User: The target is a PadR family transcriptional regulator from Flavobacterium: MKPEEIISWIFLALGISSKNEAVGYERISQIADGINHAIPTHKEIQFSINWLISKNLVSKNDKKYSLSENGKILFSKSEIKSQILLSLWKELEHEIKLLNSDIA

The starting binder is a nanobody, numbered sequentially rather than by an antibody scheme: QVQLQESGGGLVQAGGSLRLSCAASGSTSPILLMGWYRQAPGKQREFVAISIGGLINLAGSVKGRFTISRDNAKNTVYLQMNSLEPEDTAVYYCNVYDPNGKYWGQGTQVTVSA

Co-folded model of the target and the binder:
Amino acid sequence: MKPEEIISWIFLALGISSKNEAVGYERISQIADGINHAIPTHKEIQFSINWLISKNLVSKNDKKYSLSENGKILFSKSEIKSQILLSLWKELEHEIKLLNSDIA
Amino acid sequence: QVQLQESGGGLVQAGGSLRLSCAASGSTSPILLMGWYRQAPGKQREFVAISIGGLINLAGSVKGRFTISRDNAKNTVYLQMNSLEPEDTAVYYCNVYDPNGKYWGQGTQVTVSA
Repeated sequence: MKPEEIISWIFLALGISSKNEAVGYERISQIADGINHAIPTHKEIQFSINWLISKNLVSKNDKKYSLSENGKILFSKSEIKSQILLSLWKELEHEIKLLNSDIA
Repeated sequence: QVQLQESGGGLVQAGGSLRLSCAASGSTSPILLMGWYRQAPGKQREFVAISIGGLINLAGSVKGRFTISRDNAKNTVYLQMNSLEPEDTAVYYCNVYDPNGKYWGQGTQVTVSA
């Protein structure tokens, strides 16, 4: 998988799982496994979370993670476009690619 | 410990319909992820459908024929199976993810006769 596809996968898992409270890596991994039928590696989760924090899309509090205000806006924008899980994942990947291309 | 109760399987002729149900109990948290897998004799268990936080996904082989829905108040997931074919014959397993783990039901037999 390309980096933006991995980052969007983890962002989707976090956005679904953290709506009511911040969650740790184990919960992110469970939901990501449900999305893609594959357990993400620790490295994949760590890389994605660090990138998302650097873009102010994810907030960390005491080893738990949730969407930042900007992350919630991005997630909700993509949710409005599709209620189908794989379509939402592709929409989020598109948005992450746009954020990444502005600098590179 | 999460406990799963599947129901709704049975024998049906090709072109018929069945509705499977799976009720989850014993969870201390809201269950975000509920789904269905199936296993035909001599084959590996395969994905059928999943509901995650109100979002859904269906296997390509059942798209347009099966639908998944849930009742969050009852922690119950449903699989509506229409236009059934003999190739749909399998044991259907309910699957849920809870913060404490991944849980499977005992399975319900679906048999589609020609």

Where do they meet?

Expert: The binder's CDR2 covers a hydrophobic patch around target I16, L85 and L88. CDR3 meets target R27, Q30 and D33, CDR1 lies against target I16, S17 and G34, and framework F47 rests on target H37. All structures and binding changes here are computed predictions, not measurements.

User: Binder P30 grazes target R27, and P99 rests on it. Binder L55 contacts target I16, Q83, L85 and L88, and N57 contacts target L85 and L86. Would P30→A/L55→I/N57→I/P99→Y lose grip?

Expert: Yes, its predicted grip loosens greatly. No reliable pose emerges, and no single swap can be blamed.

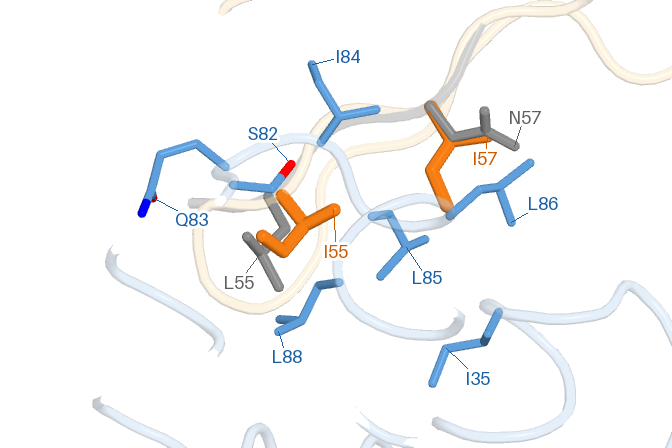
L55→I/N57→I laid onto the earlier pose near target L85, L86 and L88, with old side chains gray, new ones orange and target residues blue. In every panel, a dashed line is a polar contact in that particular model; a bond that most other predictions lack is treated as absent in the text.

User: Is it true that P30→I alone, at that glancing CDR1 contact, leaves binding unaffected?

Expert: Yes, predicted binding is essentially unaffected. The isoleucine finds no lasting contact, suggesting a peripheral position. The start remains the running best.

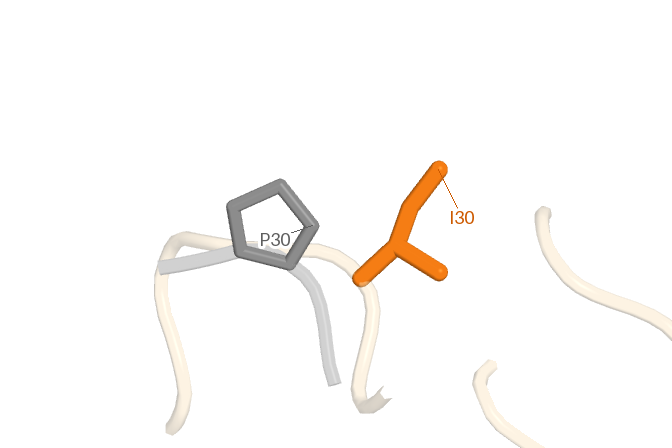
P30→I, with no target residue close enough to draw.

User: Binder L33 touches target G34, Y97 touches target Q30 and hydrogen-bonds to D33, and K102 forms a salt bridge with that same aspartate. Give me a call on L33→N/N57→D/Y97→R/K102→R: keep, cut, or indifferent?

Expert: Cut; predicted binding worsens, and the pose is uncertain. Losing the leucine and tyrosine packing may matter, but the swaps aren't separated.

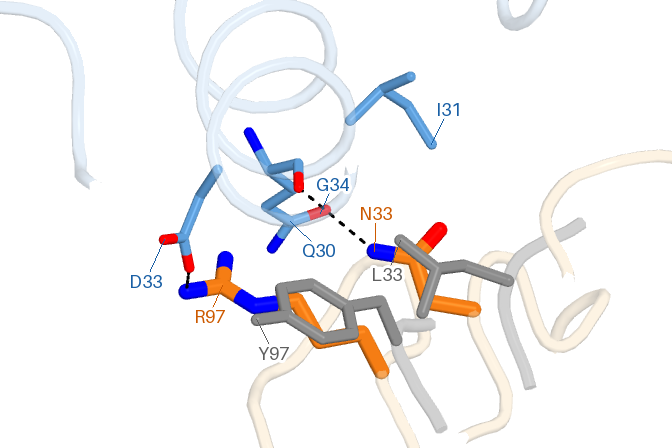
Y97→R and L33→N beside target Q30, D33 and G34.

User: In CDR2, I52 sits against target I16 and I35. In which direction does I52→V push binding?

Expert: Upward, in the prediction, making this mutant the running best. Valine keeps target I16 and trades I35 for L85, while binder Y97 gains contact with target G34. Being one carbon smaller may let the loop settle better on the patch.

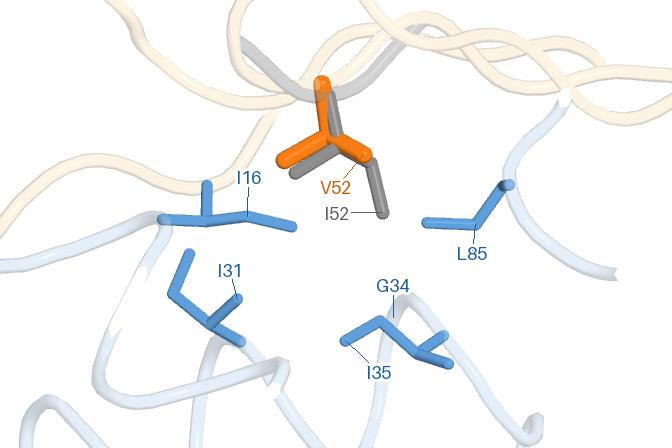
I52→V among target I16, I35 and L85.

User: Binder L32 now contacts target I16, S17 and I31, G53 brushes target I16, and G101 brushes target Q30. How would L32→G/G53→N/L55→I/G101→S change the interaction?

Expert: It is predicted to weaken it sharply, leaving no dependable pose. Removing the side chain at 32 and branching 55 closer to the backbone could each spoil packing.

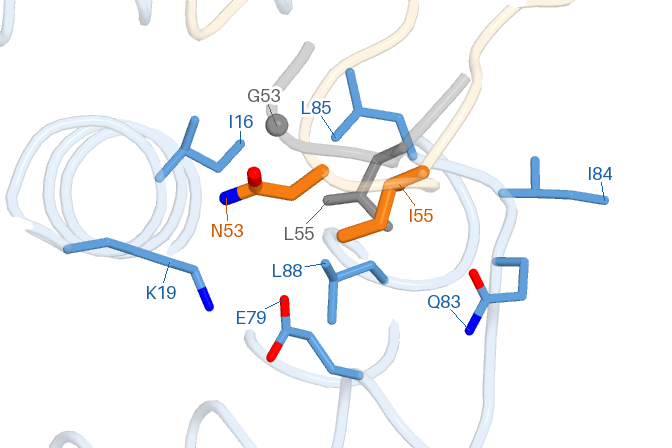
L55→I and G53→N near target I16, K19, E79 and L85.

User: Binder G54 skims target Q83, and P99 still rests on target R27. How would you characterise the impact of G54→Y/P99→D on the bound state?

Expert: The modelled bound state is destabilised. Y54 hydrogen-bonds to target E79 and D99 forms a salt bridge with target R27, but V52 loses target L85, and the backbone hydrogen bond from D98 moves from target Q30 to R27. The new polar contacts may come at the expense of the existing fit.

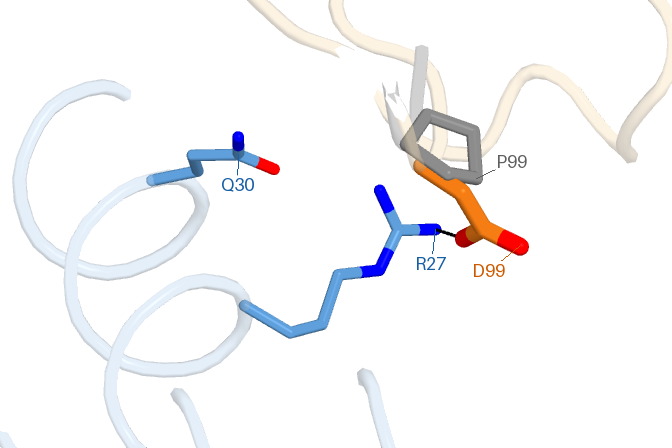
P99→D beside target R27 and Q30.

User: In CDR1, L32 lies on target I16, S17 and I31, and L33 on target I31 and G34. Would L32→W/L33→I lose grip?

Expert: Yes, its computed grip loosens severely, with no settled pose. Tryptophan may be too bulky here, or isoleucine poorly shaped for the helix surface at target G34.

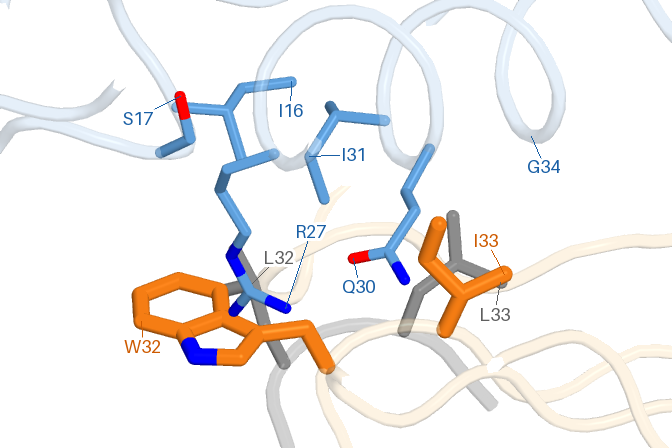
L32→W/L33→I near target I16, S17, I31 and G34.

User: Binder D98 has a backbone hydrogen bond with target Q30. Is it true that L55→V/N57→I/D98→W/P99→D, which also alters contacts with target L85 and R27, leaves binding unaffected?

Expert: No, predicted binding drops steeply, and the pose is unresolved. Valine and isoleucine, both branched near the backbone, may fit the patch poorly, though the CDR3 swaps could equally be responsible.

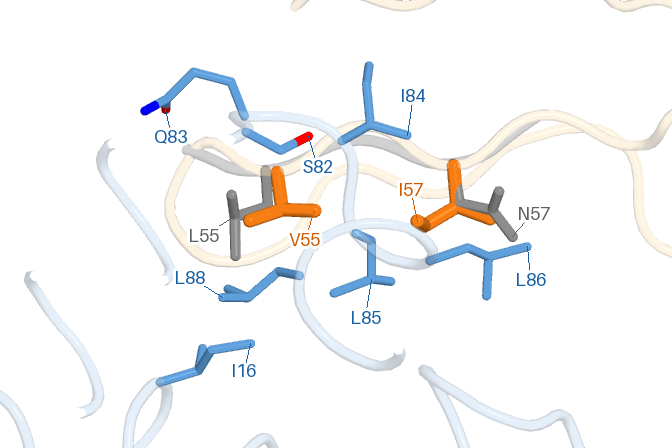
L55→V and N57→I laid onto the earlier pose near target I16, L85 and L86.

User: Binder G53 only grazes target I16, while L55 sits on the hydrophobic patch. Keep, cut, or indifferent on G53→D/L55→T?

Expert: Cut; predicted binding is far worse, without a trustworthy pose. Threonine is probably too short and polar to replace leucine's packing, though the aspartate's share is unknown.

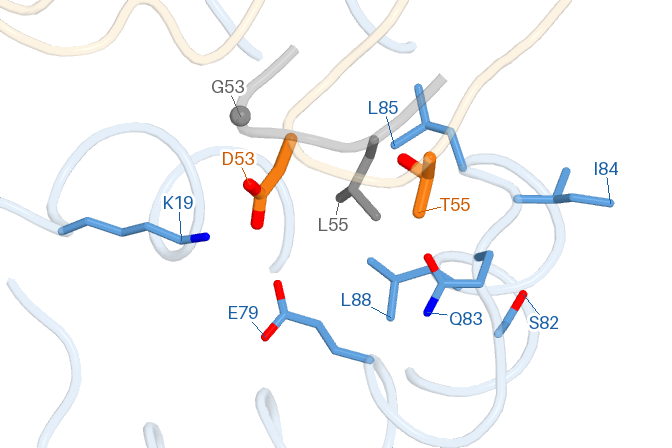
G53→D/L55→T near target K19, E79, L85 and L88.

User: Binder V52 touches target I16 and L85. In which direction does L32→N/V52→R/L55→R/P99→F, replacing it and other packing residues, push binding?

Expert: Far downward, by prediction, and no clear pose remains. Arginine at 52 would plausibly force bulk and charge into a spot suited to a small hydrophobic residue.

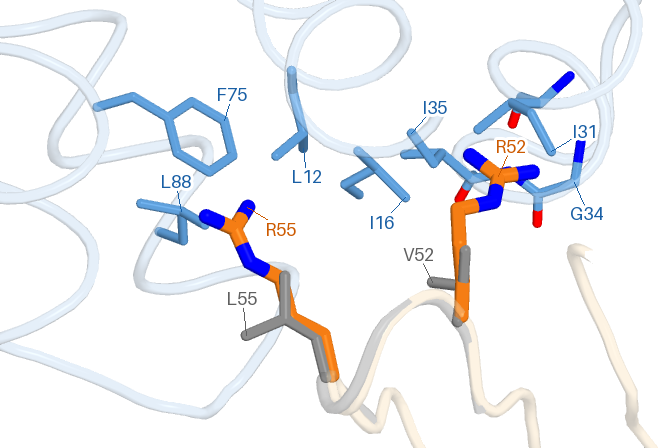
L55→R and V52→R laid onto the earlier pose near target I16, I35 and L88.

User: Binder I56 leans on target I84 and pairs backbone to backbone with target L85; N57 contacts target L85 and L86. How would I56→Y/N57→D change the interaction?

Expert: It is expected to strengthen it, so both swaps join V52 in the running best. Y56 keeps the old contacts and adds packing and a backbone hydrogen bond with target Q83. D57 stays on target L85 and hydrogen-bonds to the backbone of target L86. Together they seem to fasten CDR2 along more of this stretch.

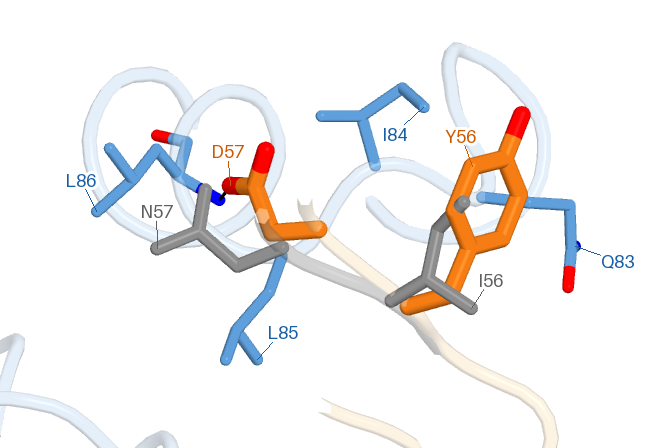
I56→Y/N57→D along target Q83, I84, L85 and L86.

User: Binder P99 rests on target R27 and now has a backbone hydrogen bond with target Q30. What does P99→G do to the bound state?

Expert: The predicted bound state is destabilised. Glycine scarcely reaches either residue, and binder D98 loses its backbone bond to target Q30. Proline's ring likely supplies packing and holds CDR3 in shape.

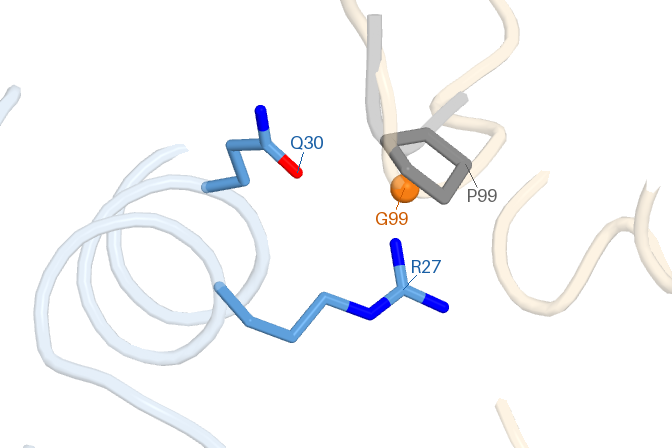
P99→G beside target R27 and Q30.

User: Binder G53 now brushes target I16 and K19, L55 covers the patch, D98 bonds to target Q30, and K102 pairs with target D33. Would G53→D/L55→K/D98→Y/K102→R lose grip?

Expert: No, its predicted grip tightens, and all four swaps enter the running best. D53 contacts target I16 and forms a salt bridge with target K19. K55 retains leucine's contacts and adds a salt bridge to target E79. Y98 and R102 preserve their predecessors' bonds, while binder L32 shifts from target I16, S17 and I31 to R27.

Lysine's long hydrocarbon stem probably stands in for leucine while its tip reaches a charge. Each new CDR2 charge also lies near a like charge on the target, apparently at tolerable cost. No swap earns the credit alone.

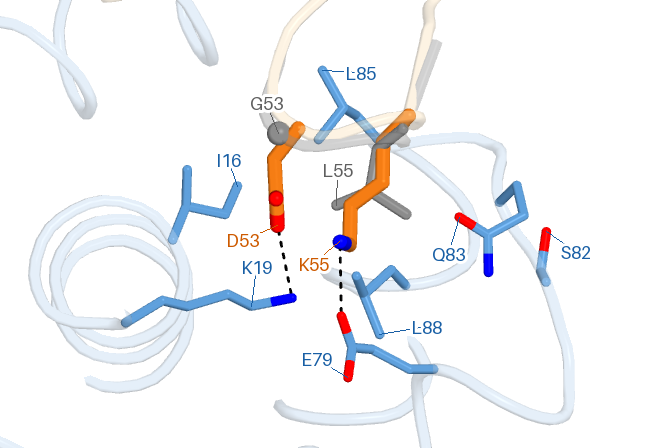
L55→K and G53→D near target I16, K19, E79 and L85.

User: Binder D53 and K55 hold those bridges, and V52 and D57 touch target L85. Is it true that reverting them, V52→I/D53→G/K55→L/D57→N, leaves binding unaffected?

Expert: No, computed binding falls a long way. I52, L55 and N57 still cover the patch, but both bridges vanish and binder Y97 loses target G34. Since Y56, Y98 and R102 remain, the reverted positions evidently matter as a group.

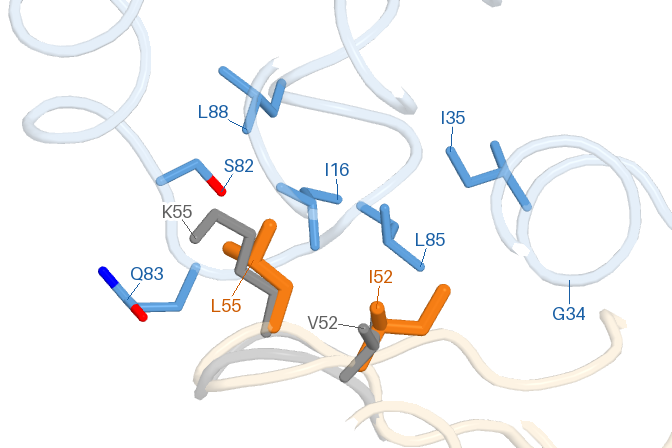
K55→L and V52→I near target I16, L85 and L88.

User: In the running best, L33 touches target G34, Y97 target Q30, D33 and G34, and P99 target R27 and Q30, while G101 skims target Q30. Your call on L33→Y/Y97→E/P99→L/G101→I?

Expert: Cut; predicted binding worsens greatly, with no credible pose. Glutamate at 97 may be repelled by target D33, and the larger residues may crowd that helix.

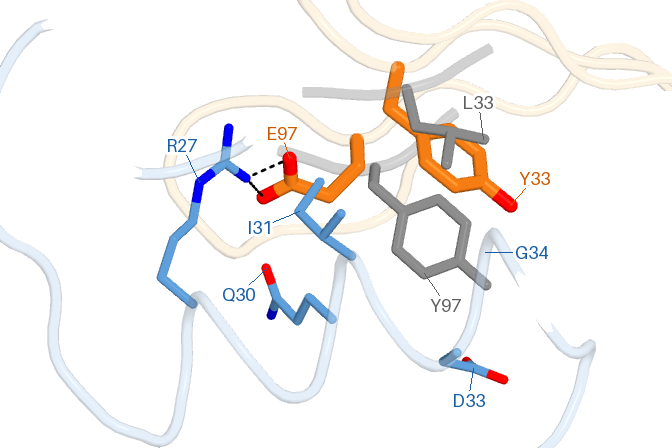
Y97→E and L33→Y beside target Q30, D33 and G34.

User: Binder L32 contacts target R27 and Q30, I50 lies on target G34, and D53 and K55 pair with target K19 and E79. Which way does L32→S/I50→Y/D53→E/K55→L push binding?

Expert: Steeply downward in the prediction, leaving the pose undetermined. Leucine cannot make the bridge to target E79, and tyrosine may not fit over target G34.

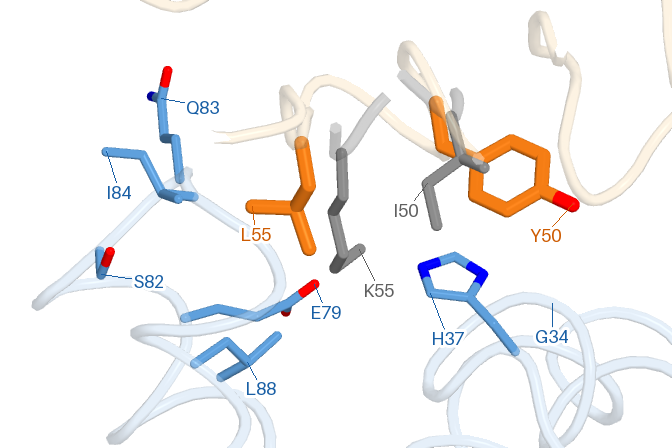
K55→L and I50→Y near target G34, H37, E79 and L88.

User: T28, in CDR1, has no stable contact with the target. How would T28→D change the interaction?

Expert: It likely wouldn't change it, according to the prediction. Aspartate finds no steady partner either, and the running best keeps T28.

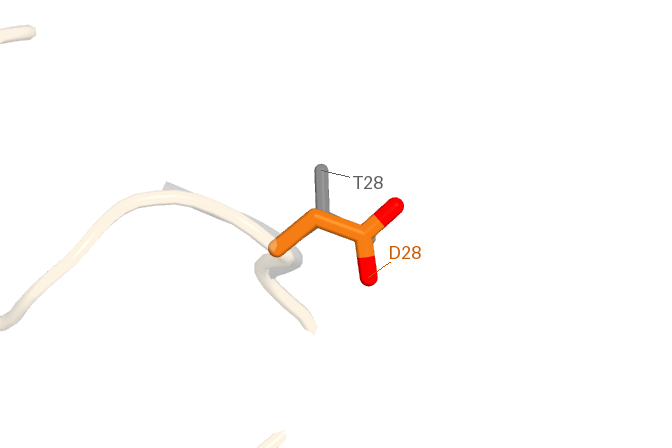
T28→D, with no target residue near enough to show.

User: Binder L33 touches target G34, K55 spans the patch to target E79, D57 touches target L85, and P99 meets target R27. How does L33→H/K55→M/D57→F/P99→E affect the bound state?

Expert: The modelled bound state is strongly destabilised, with no firm pose to explain why. Losing lysine's charge and proline's rigidity are plausible contributors.

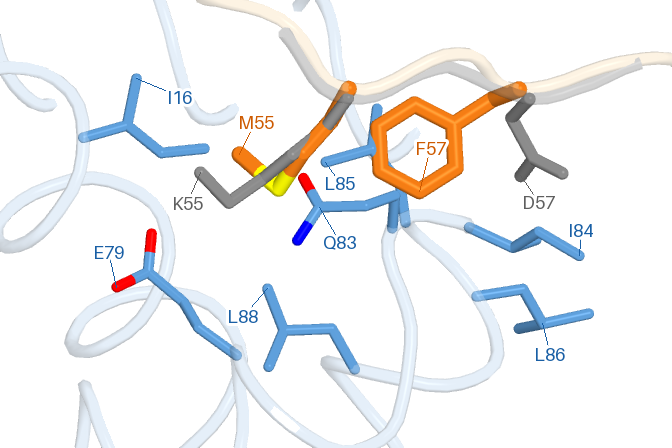
K55→M and D57→F laid onto the earlier pose near target E79, L85 and L86.

User: Which design is best overall?

Expert: The one carrying I52→V/G53→D/L55→K/I56→Y/N57→D/D98→Y/K102→R, predicted to bind far better than the start, with a confidently modelled interface: QVQLQESGGGLVQAGGSLRLSCAASGSTSPILLMGWYRQAPGKQREFVAISVDGKYDLAGSVKGRFTISRDNAKNTVYLQMNSLEPEDTAVYYCNVYYPNGRYWGQGTQVTVSA

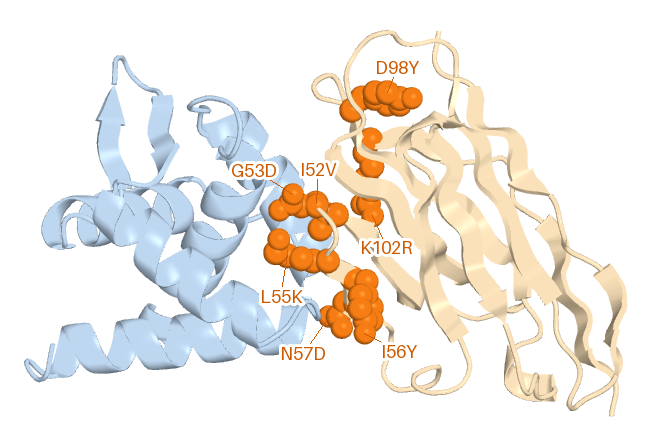
The whole final complex, target pale blue and binder pale orange, with side chains that differ from the start as orange spheres.

User: What does this target want from a binder?

Expert: The predictions favor a CDR2 that covers the patch at target I16, L85 and L88 and pairs with the charges at its rim. That means a small hydrophobic residue at binder 52, aspartate at 53 for target K19, and lysine at 55 to pack while reaching target E79. Binder Y56 and D57 follow the target from Q83 toward L86. Of these swaps, only valine at 52 shows its benefit in isolation.

Along the target helix from R27 to G34, they favor keeping binder L32, L33, I50 and Y97 for packing, proline at 99, and a positive residue at 102 for target D33. Framework Y37 and F47 meet target H37, while binder 28 and 30 seem to offer little.

They argue against glycine at 99 and, less certainly because those swaps come in groups, against isoleucine, valine or threonine at 55, arginine at 52, a charge at 97, and extra bulk at 32, 33 or 50. A new salt bridge appears worthwhile only when the surrounding fit survives.